# Reading a minibinder's interface with Nudix hydrolase YvcI

The starting design is a 77-residue minibinder that lays its second and third helices against the Nudix hydrolase YvcI from Bacteroidota.

Target: MNKEENKKVATLCVLKNKNRFLLLKRYNEPNKDKYVPVGGKLKYYESPKDGVIRETLEETGIIVKEPKFCGILTESSPTNYNWISYIFSNEIEYINPPISDEGKLEWIEYDKIKKIPTPLTDHHIYQFILQKKKFIINAEYDEDLNLLEMFEEISNSKIK

Starting design: MELTPSQKRAIRRLEELKEEIKEGKISDPKDIMKKLAEIYPLAGDNEELRKEIETLFAYFRNIRRIENGLPPKLIIN

The predicted pose of the binder on its target:
């Protein structure tokens, strides 16, 4: 098993229309079979904004010209699961969900998100995005990847 | 209107991709679409360059849709 000394960096784009998000039910780890925003690893030469535009286009065929920066999620664990994610959102027109090699894209209404498999961190992130609050969230996990704590730096508050 | 350094890189990488396609060095629509997606953010606010990349991306997406038994789509905005 590889033990990385540094965190991996990702970009995520929360695509939304009216009262729903376009989410990806992942085929593969991490978060296999869970609904997540589209996104992926940042390349060496990319800014987070450029990376999120590229990943969204690559995974969905959807063009996001000016994604809105929402915040940063840092995930820490004693395992190889260690991430920094730059999170953006973008309002889009309704489209039939495109086909993706990475998973199944589905429109999920806001009030149904708690009824589907979703990473625990994402519930809080969606609340911040809908309230238009910027965030810097630190999430800590144990060795079995149980979520132990979430702390928000801007408000200096514990949110889990 | 003067091109930014990123837009100049986009033009170069797009020309290189076109040459690779002509020479048969890359032919898989999925791989071509990935390269186009990498170039696209570099276009910034240059509308002509954006439209060129979008048109090429849609072209290869339709090829891939046909290969997967789906009907092609017209240009997507």
């Amino acid at each position: 098993m590889n033990k990385e000394e540094n965190k991996k960096v990702a970009t995520l784009c929360v695509l939304k229309n009216k009262n729903r998000f376009l989410l990806l039910k992942r085929y593969n780890e991490p978060n296999k079979d869970k609904y997540v925003p589209v996104g992926g690893k940042l390349k060496y030469y990319e800014s987070p904004k450029d990376g999120v535009i590229r990943e969204t286009l690559e995974e969905t065929g959807i063009i996001v010209k000016e994604p809105k920066f929402c915040g940063i999620l840092t995930e820490s664990s004693p395992t190889n699961y260690n991430w920094i994610s730059y999170i953006f959102s973008n309002e889009i027109e309704y489209i039939n969900p495109p086909i993706s090699d990475e998973g199944k894209l589905e429109w999920i209404e806001y009030d149904k998100i708690k009824k589907i498999p979703t990473p625990l961190t994402d519930h809080h992130i969606y609340q911040f995005i809908l309230q238009k609050k910027k965030f810097i969230i630190n999430a800590e996990y144990d060795e079995d990847l149980n979520l132990l704590e979430m702390f928000e730096e801007i408000s200096n508050s514990k949110i889990k | 209107m003067e091109l930014t350094p990123s837009q100049k890189r986009a033009i170069r990488r797009l020309e290189e991709l076109k040459e690779e396609i002509k020479e048969g060095k890359i032919s898989d629509p999925k791989d071509i679409m990935k390269k186009l997606a990498e170039i696209y953010p570099l276009a910034g606010d240059n509308e002509e360059l954006r439209k060129e990349i979008e048109t090429l991306f849609a072209y290869f997406r339709n090829i891939r849709r046909i290969e997967n038994g789906l009907p092609p789509k017209l240009i997507i905005n």

The binder's A37, Y40, P41 and F57 cover a target helix bearing I53, R54 and L57. At the edges, its E38 pairs with target K43, and its K30 and R64 with target D101.

Every structure here is computed, and every verdict on binding comes from a prediction, with nothing measured. Each variant changes the binder positions named and is compared with the incumbent, the best design so far.

## 1. Positions 30 and 34

Q: K30 forms a salt bridge with target D101, and K34 rests on target E58. What follows from K to T at position 30 and K to A at position 34?

A: The pair is predicted to weaken binding, and no reliable pose emerges. Losing two positive charges beside acidic target residues is a plausible cause.

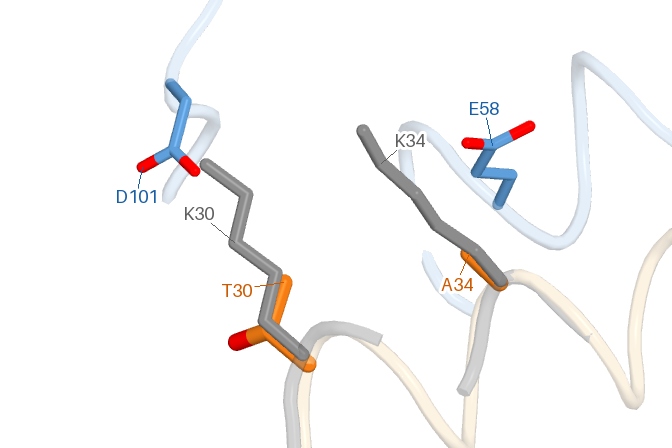
K to T at 30 and K to A at 34 near target E58 and D101, with old side chains gray, new ones orange and the target's residues blue. Each close-up shows one of several predicted models, with close polar atoms joined by dashes; the text goes by what most predictions agree on, which may be fewer bonds.

## 2. Positions 30, 37 and 54

Q: K30 pairs with target D101, A37 touches target L57 and E58, and E54 meets target I63. What about K to E at position 30, A to L at position 37 and E to K at position 54?

A: This variant comes out far behind in the prediction, with its placement uncertain. E30 may repel D101, and leucine may crowd a space that fits alanine.

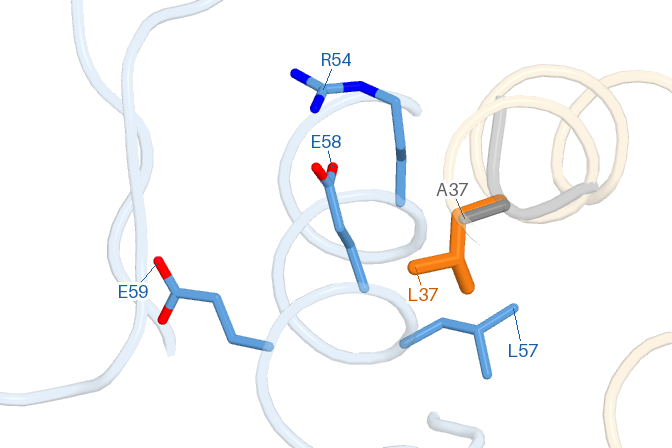
A to L at 37 near target L57 and E58, with the variant overlaid on the earlier pose.

## 3. Positions 30 and 41

Q: K30 bridges to target D101, while P41 nestles against target D50, I53 and R54. How do K to H at position 30 and P to Y at position 41 fare?

A: They are predicted to weaken binding greatly, leaving no dependable pose. Histidine is mostly uncharged, and tyrosine may be too large for proline's place.

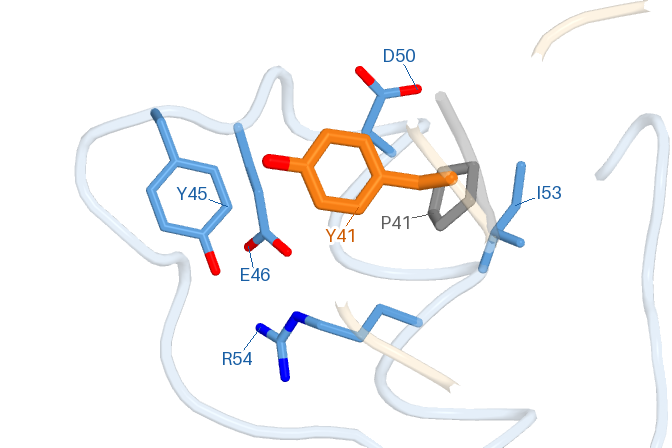
P to Y at 41 beside target D50, I53 and R54.

## 4. Positions 34 and 38

Q: K34 lies on target E58, and E38 contacts target R54 and pairs with target K43. What comes of K to Y at position 34 and E to V at position 38?

A: The variant comes out behind in the prediction and cannot be placed with confidence. Valine cannot form the K43 salt bridge, which may be the cost.

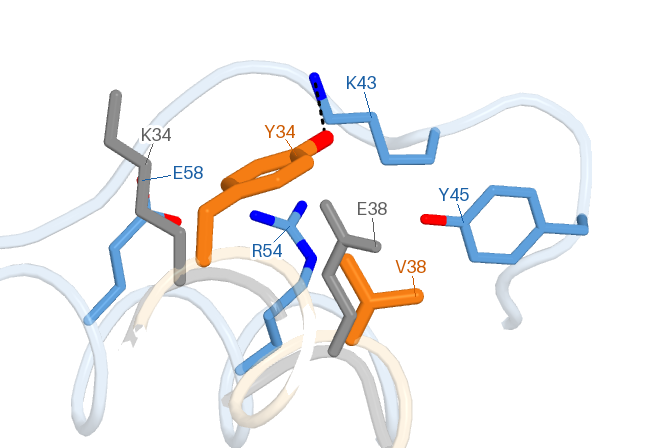
K to Y at 34 and E to V at 38 with target K43, R54 and E58.

## 5. Positions 54 and 73

Q: E54 sits against target I63, and K73 has no lasting target contact. What happens with E to L at position 54 and K to Q at position 73?

A: The changes are predicted to strengthen binding, and both enter the incumbent. L54 touches target L57 as well as I63, while Q73 stays unengaged, so matching a hydrophobic patch is the likelier reason. The binder's E47 also pairs with target K65 and its I76 meets I63, though its R61 loses a hydrogen bond to the target G61 backbone.

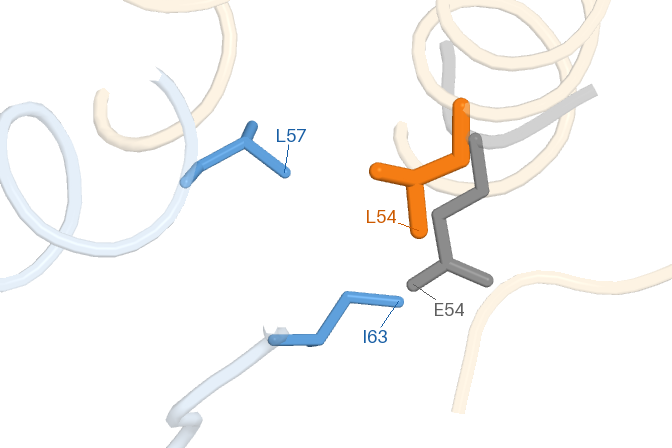
E to L at 54 against target L57 and I63.

## 6. Positions 41 and 64

Q: P41 contacts target D50, I53 and R54, and R64 pairs with target D101. Where do P to F at position 41 and R to Y at position 64 lead?

A: The prediction puts this variant far behind, without a trustworthy pose. A ring at 41 may again be too bulky, though a salt bridge is also removed.

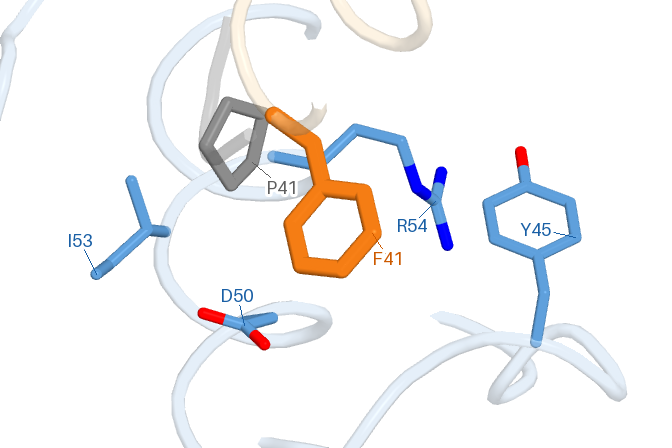
P to F at 41 beside target D50, I53 and R54.

## 7. Positions 13, 38 and 70

Q: R13 grazes target Y45, E38 meets target K43 and R54, and L70 rests on target I99. What about R to H at position 13, E to D at position 38 and L to M at position 70?

A: Together they are predicted to weaken binding. H13 makes no stable contact, M70 keeps I99, and the binder's Y40 loses target I63. D38 keeps the K43 salt bridge but lies near target E58, so the shorter acid may meet repulsion.

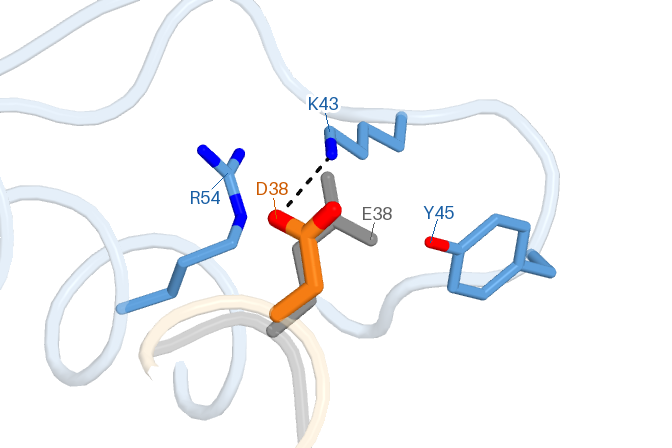
E to D at 38 near target K43, Y45 and R54.

## 8. Positions 37 and 57

Q: A37 touches target L57 and E58, and F57 covers target L57 and G61. What do A to E at position 37 and F to L at position 57 do?

A: A large weakening of binding is predicted, with no convincing pose. E37 would bring a negative charge near E58, and leucine may cover less than the ring does.

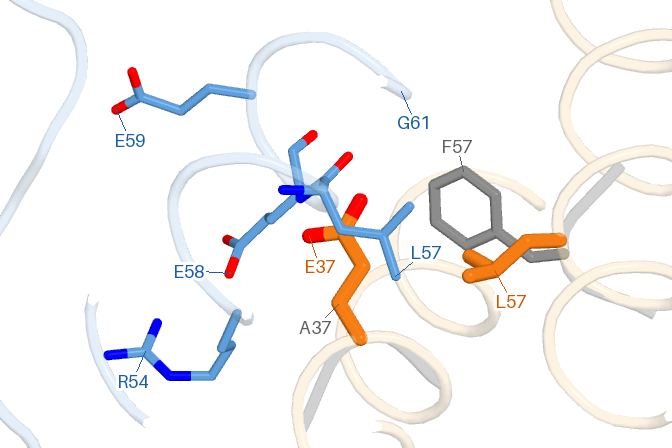
A to E at 37 and F to L at 57 near target L57, E58 and G61, overlaid on the earlier pose.

## 9. Positions 30, 47 and 57

Q: K30 pairs with target D101, E47 pairs with target K65, and F57 lies on target L57 and G61. How do K to L at position 30, E to R at position 47 and F to L at position 57 compare?

A: They come out far behind in the prediction, and the pose is unresolved. Two salt bridges and a ring go at once, and any could matter.

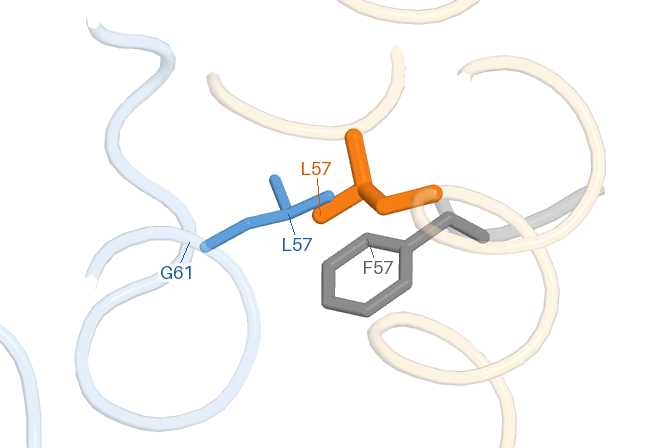
F to L at 57 by target L57 and G61.

## 10. Positions 57 and 76

Q: F57 contacts target L57 and G61, and I76 contacts target G61 and I63. What results from F to Q at position 57 and I to V at position 76?

A: These changes are predicted to weaken binding sharply, and no firm placement is found. Polar glutamine probably suits this nonpolar surface poorly, while valine offers less to pack with.

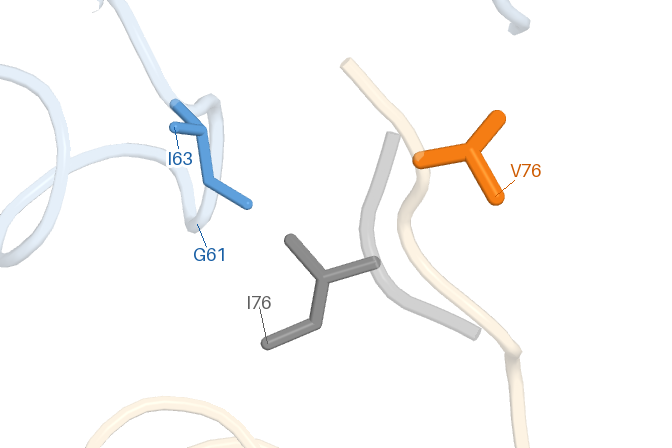
I to V at 76 near target G61 and I63, overlaid on the earlier pose.

## 11. Positions 37 and 38

Q: A37 sits against target L57 and E58, and E38 against target K43 and R54. What about A to M at position 37 and E to Q at position 38?

A: The variant falls behind in the prediction. The binder shifts, putting M37 on target R54 and Q38 on target Y45. Its R61 gains hydrogen bonds to the target backbone, but K30, K34 and Y40 lose target D101, E58 and L57, respectively. Extra bulk and a missing charge may together dislodge it.

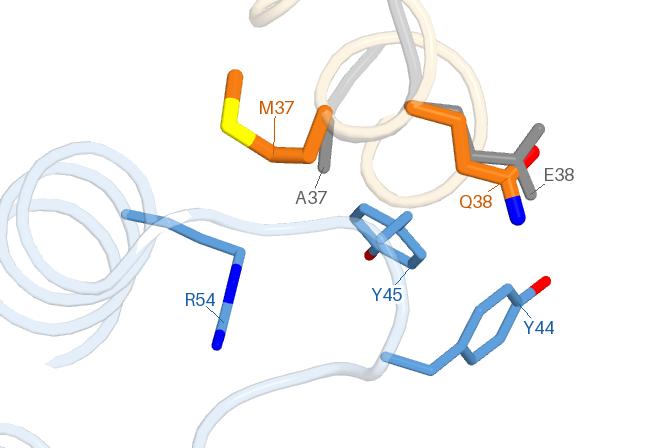
A to M at 37 and E to Q at 38 near target Y45 and R54, with the old binder overlaid on the new pose.

## 12. Positions 34 and 50

Q: K34 rests on target E58, and R50 lies against the like-charged target K65. What follows from K to Y at position 34 and R to E at position 50?

A: Predicted binding is about level, and the incumbent stays. Y34 still meets E58. E50 forms a salt bridge with K65 while the binder's E47 loses its own, so one pairing may simply replace another.

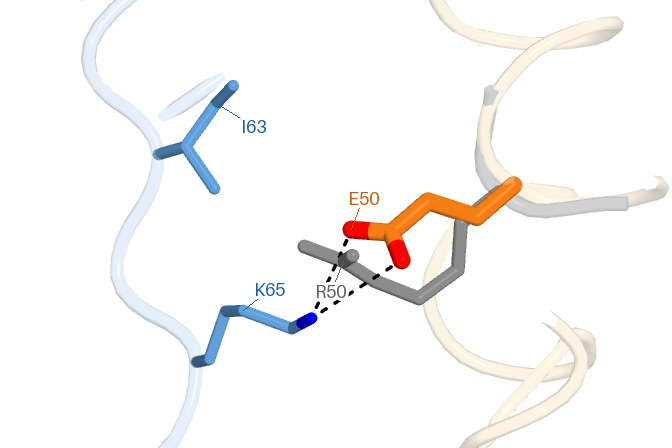
R to E at 50 near target I63 and K65.

## 13. Positions 30, 61 and 70

Q: K30 pairs with target D101, R61 brushes target T60, G61 and P98, and L70 touches target I99. How do K to R at position 30, R to K at position 61 and L to T at position 70 fare?

A: The set is predicted to weaken binding. R30 and K61 only skim the target, T70 loses I99, and the binder's R64 no longer pairs with D101. Keeping the charges is apparently not enough to hold this edge.

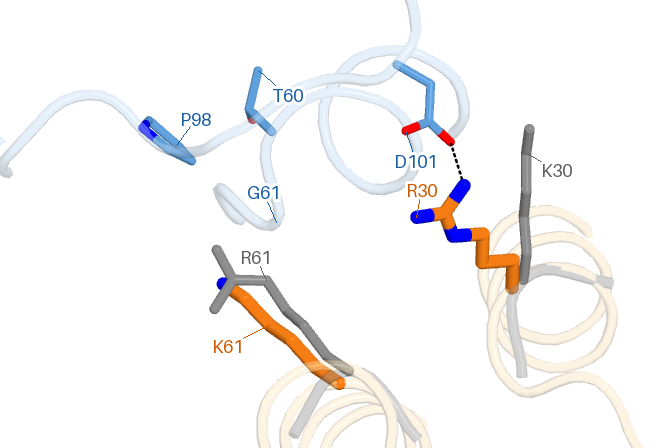
K to R at 30 and R to K at 61 with target T60, G61, P98 and D101.

## 14. Positions 37, 41 and 61

Q: A37 and P41 lie along the target helix from D50 to E58, and R61 brushes target T60, G61 and P98. What comes of A to L at position 37, P to L at position 41 and R to L at position 61?

A: This variant lands far behind in the prediction, lacking a credible pose. Enlarging two small, closely packed residues may hold the helices apart.

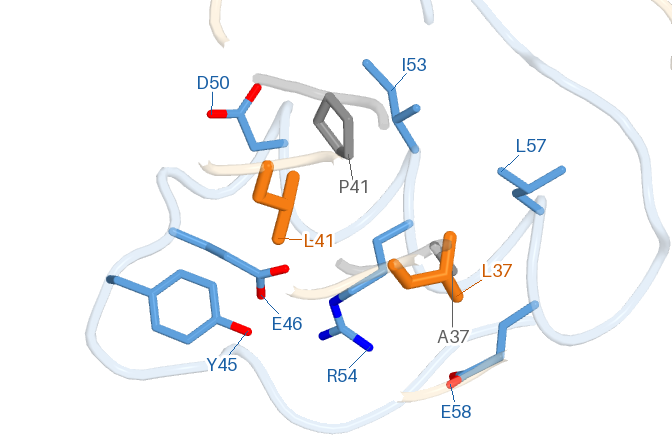
A to L at 37 and P to L at 41 along target I53, R54, L57 and E58.

## 15. Positions 38, 50 and 76

Q: E38 pairs with target K43, R50 touches target K65, and I76 meets target G61 and I63. What about E to Q at position 38, R to K at position 50 and I to M at position 76?

A: Binding is predicted to weaken. Q38 still touches target K43 and R54 but forms no salt bridge, K50 disengages, and M76 makes only glancing contact. The binder's E47 also loses K65, so missing charge pairs may contribute.

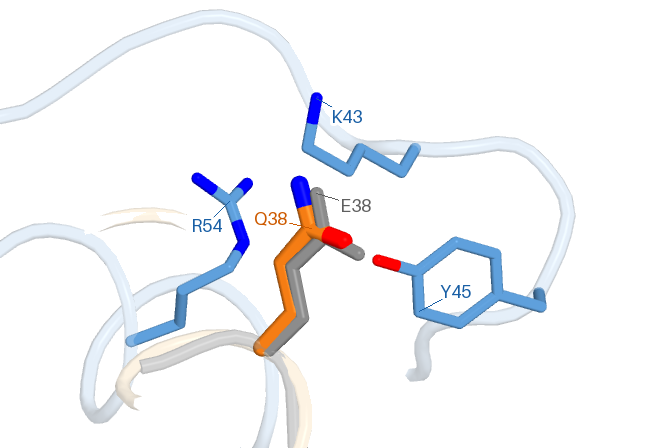
E to Q at 38 near target K43, Y45 and R54.

## 16. Positions 38, 40 and 41

Q: E38 pairs with target K43, Y40 covers target I53, L57 and I63, and P41 meets target D50, I53 and R54. What happens with E to V at position 38, Y to W at position 40 and P to S at position 41?

A: The three are predicted to weaken binding severely, and the pose is in doubt. Charge and shape change together at the interface's centre, so no single cause can be assigned.

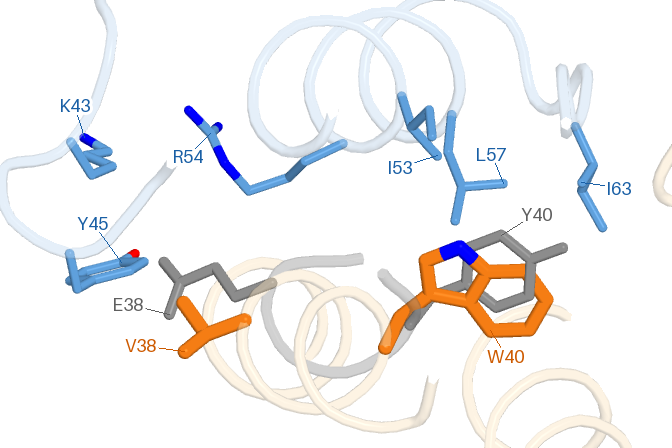
E to V at 38 and Y to W at 40 with target K43, I53, L57 and I63.

## 17. Positions 61, 64 and 70

Q: R61 brushes target T60, G61 and P98, R64 pairs with target D101, and L70 touches target I99. Where do R to F at position 61, R to H at position 64 and L to W at position 70 lead?

A: The variant comes out far ahead in the prediction, and all three changes join the incumbent. F61 settles on T60 and G61, H64 hydrogen-bonds to D101, and W70 spans I99 and D101. The binder's R65 and Q73 gain hydrogen bonds to the target backbone at I99 and T60, though A37 loses target L57 and I76 loses target I63. Broad rings probably fit these loops better, but the credit is shared.

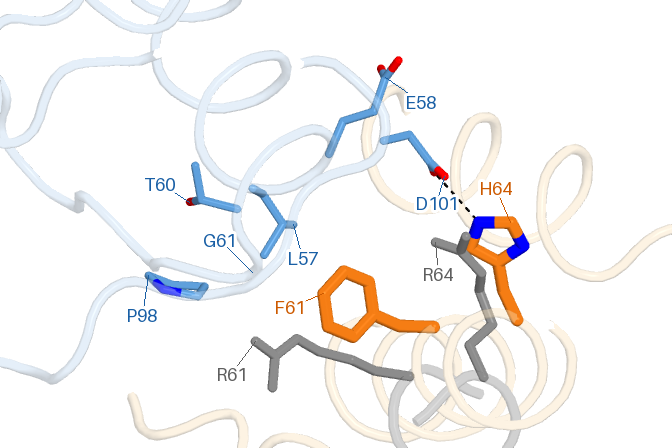
R to F at 61 and R to H at 64 with target T60, G61, P98 and D101.

## 18. Positions 54 and 64

Q: L54 touches target L57 and I63, and H64 hydrogen-bonds to target D101. What do L to V at position 54 and H to K at position 64 do?

A: They are predicted to weaken binding greatly. V54 reaches only I63. K64 forms a salt bridge with D101, yet the binder's W70 loses that residue, and R65 and Q73 lose their bonds to target I99 and T60. Fit seems to matter more than the added charge.

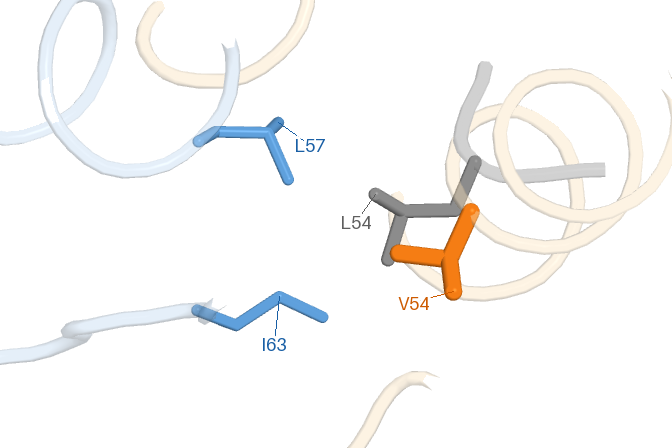
L to V at 54 against target L57 and I63.

## 19. Positions 34 and 57

Q: K34 rests on target E58, and F57 on target L57. How do K to V at position 34 and F to E at position 57 fare?

A: The prediction leaves this pair far behind, with no reliable pose. Burying a charge against the target's leucine is probably costly, though valine may contribute.

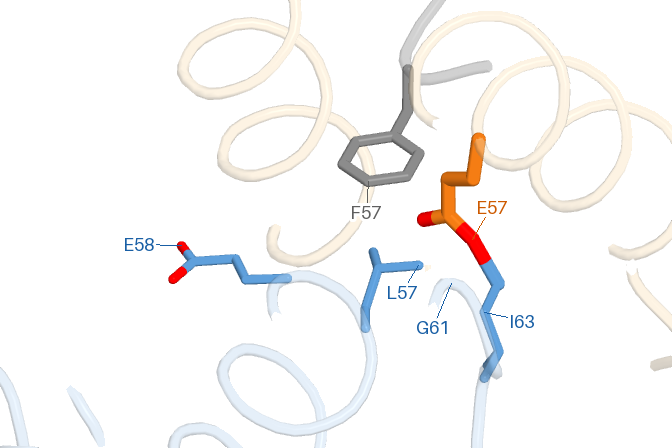
F to E at 57 near target L57, E58, G61 and I63.

## What the predictions favor

The best design is variant 17, carrying L54, F61, H64, W70 and Q73. It comes out far ahead of the start in the prediction, with a confidently modelled interface.

Final design: MELTPSQKRAIRRLEELKEEIKEGKISDPKDIMKKLAEIYPLAGDNEELRKEILTLFAYFFNIHRIENGWPPQLIIN

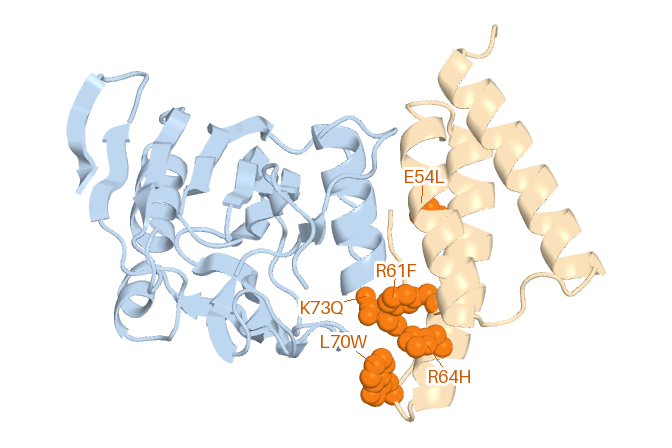
The final complex, with the target pale blue, the binder pale orange and side chains that differ from the start as orange spheres.

Because changes come in groups, each preference is an inference. At the centre, the predictions favor covering target I53, L57 and I63 with the binder's Y40, L54 and F57, while A37 and P41 stay small. Along the target loops at T60, G61 and P98 to D101, they favor rings at binder positions 61, 64 and 70, supported by backbone hydrogen bonds from R65 and Q73. At the edges, they favor the binder's K30 facing target D101 and its E38 facing target K43. Binder positions 34 and 50 appear to allow some variation.

The predictions argue against bulk at binder positions 37 and 41, smaller or polar residues at 57, and even similar replacements at 30 and 38. They also discourage gaining a salt bridge at the expense of close packing.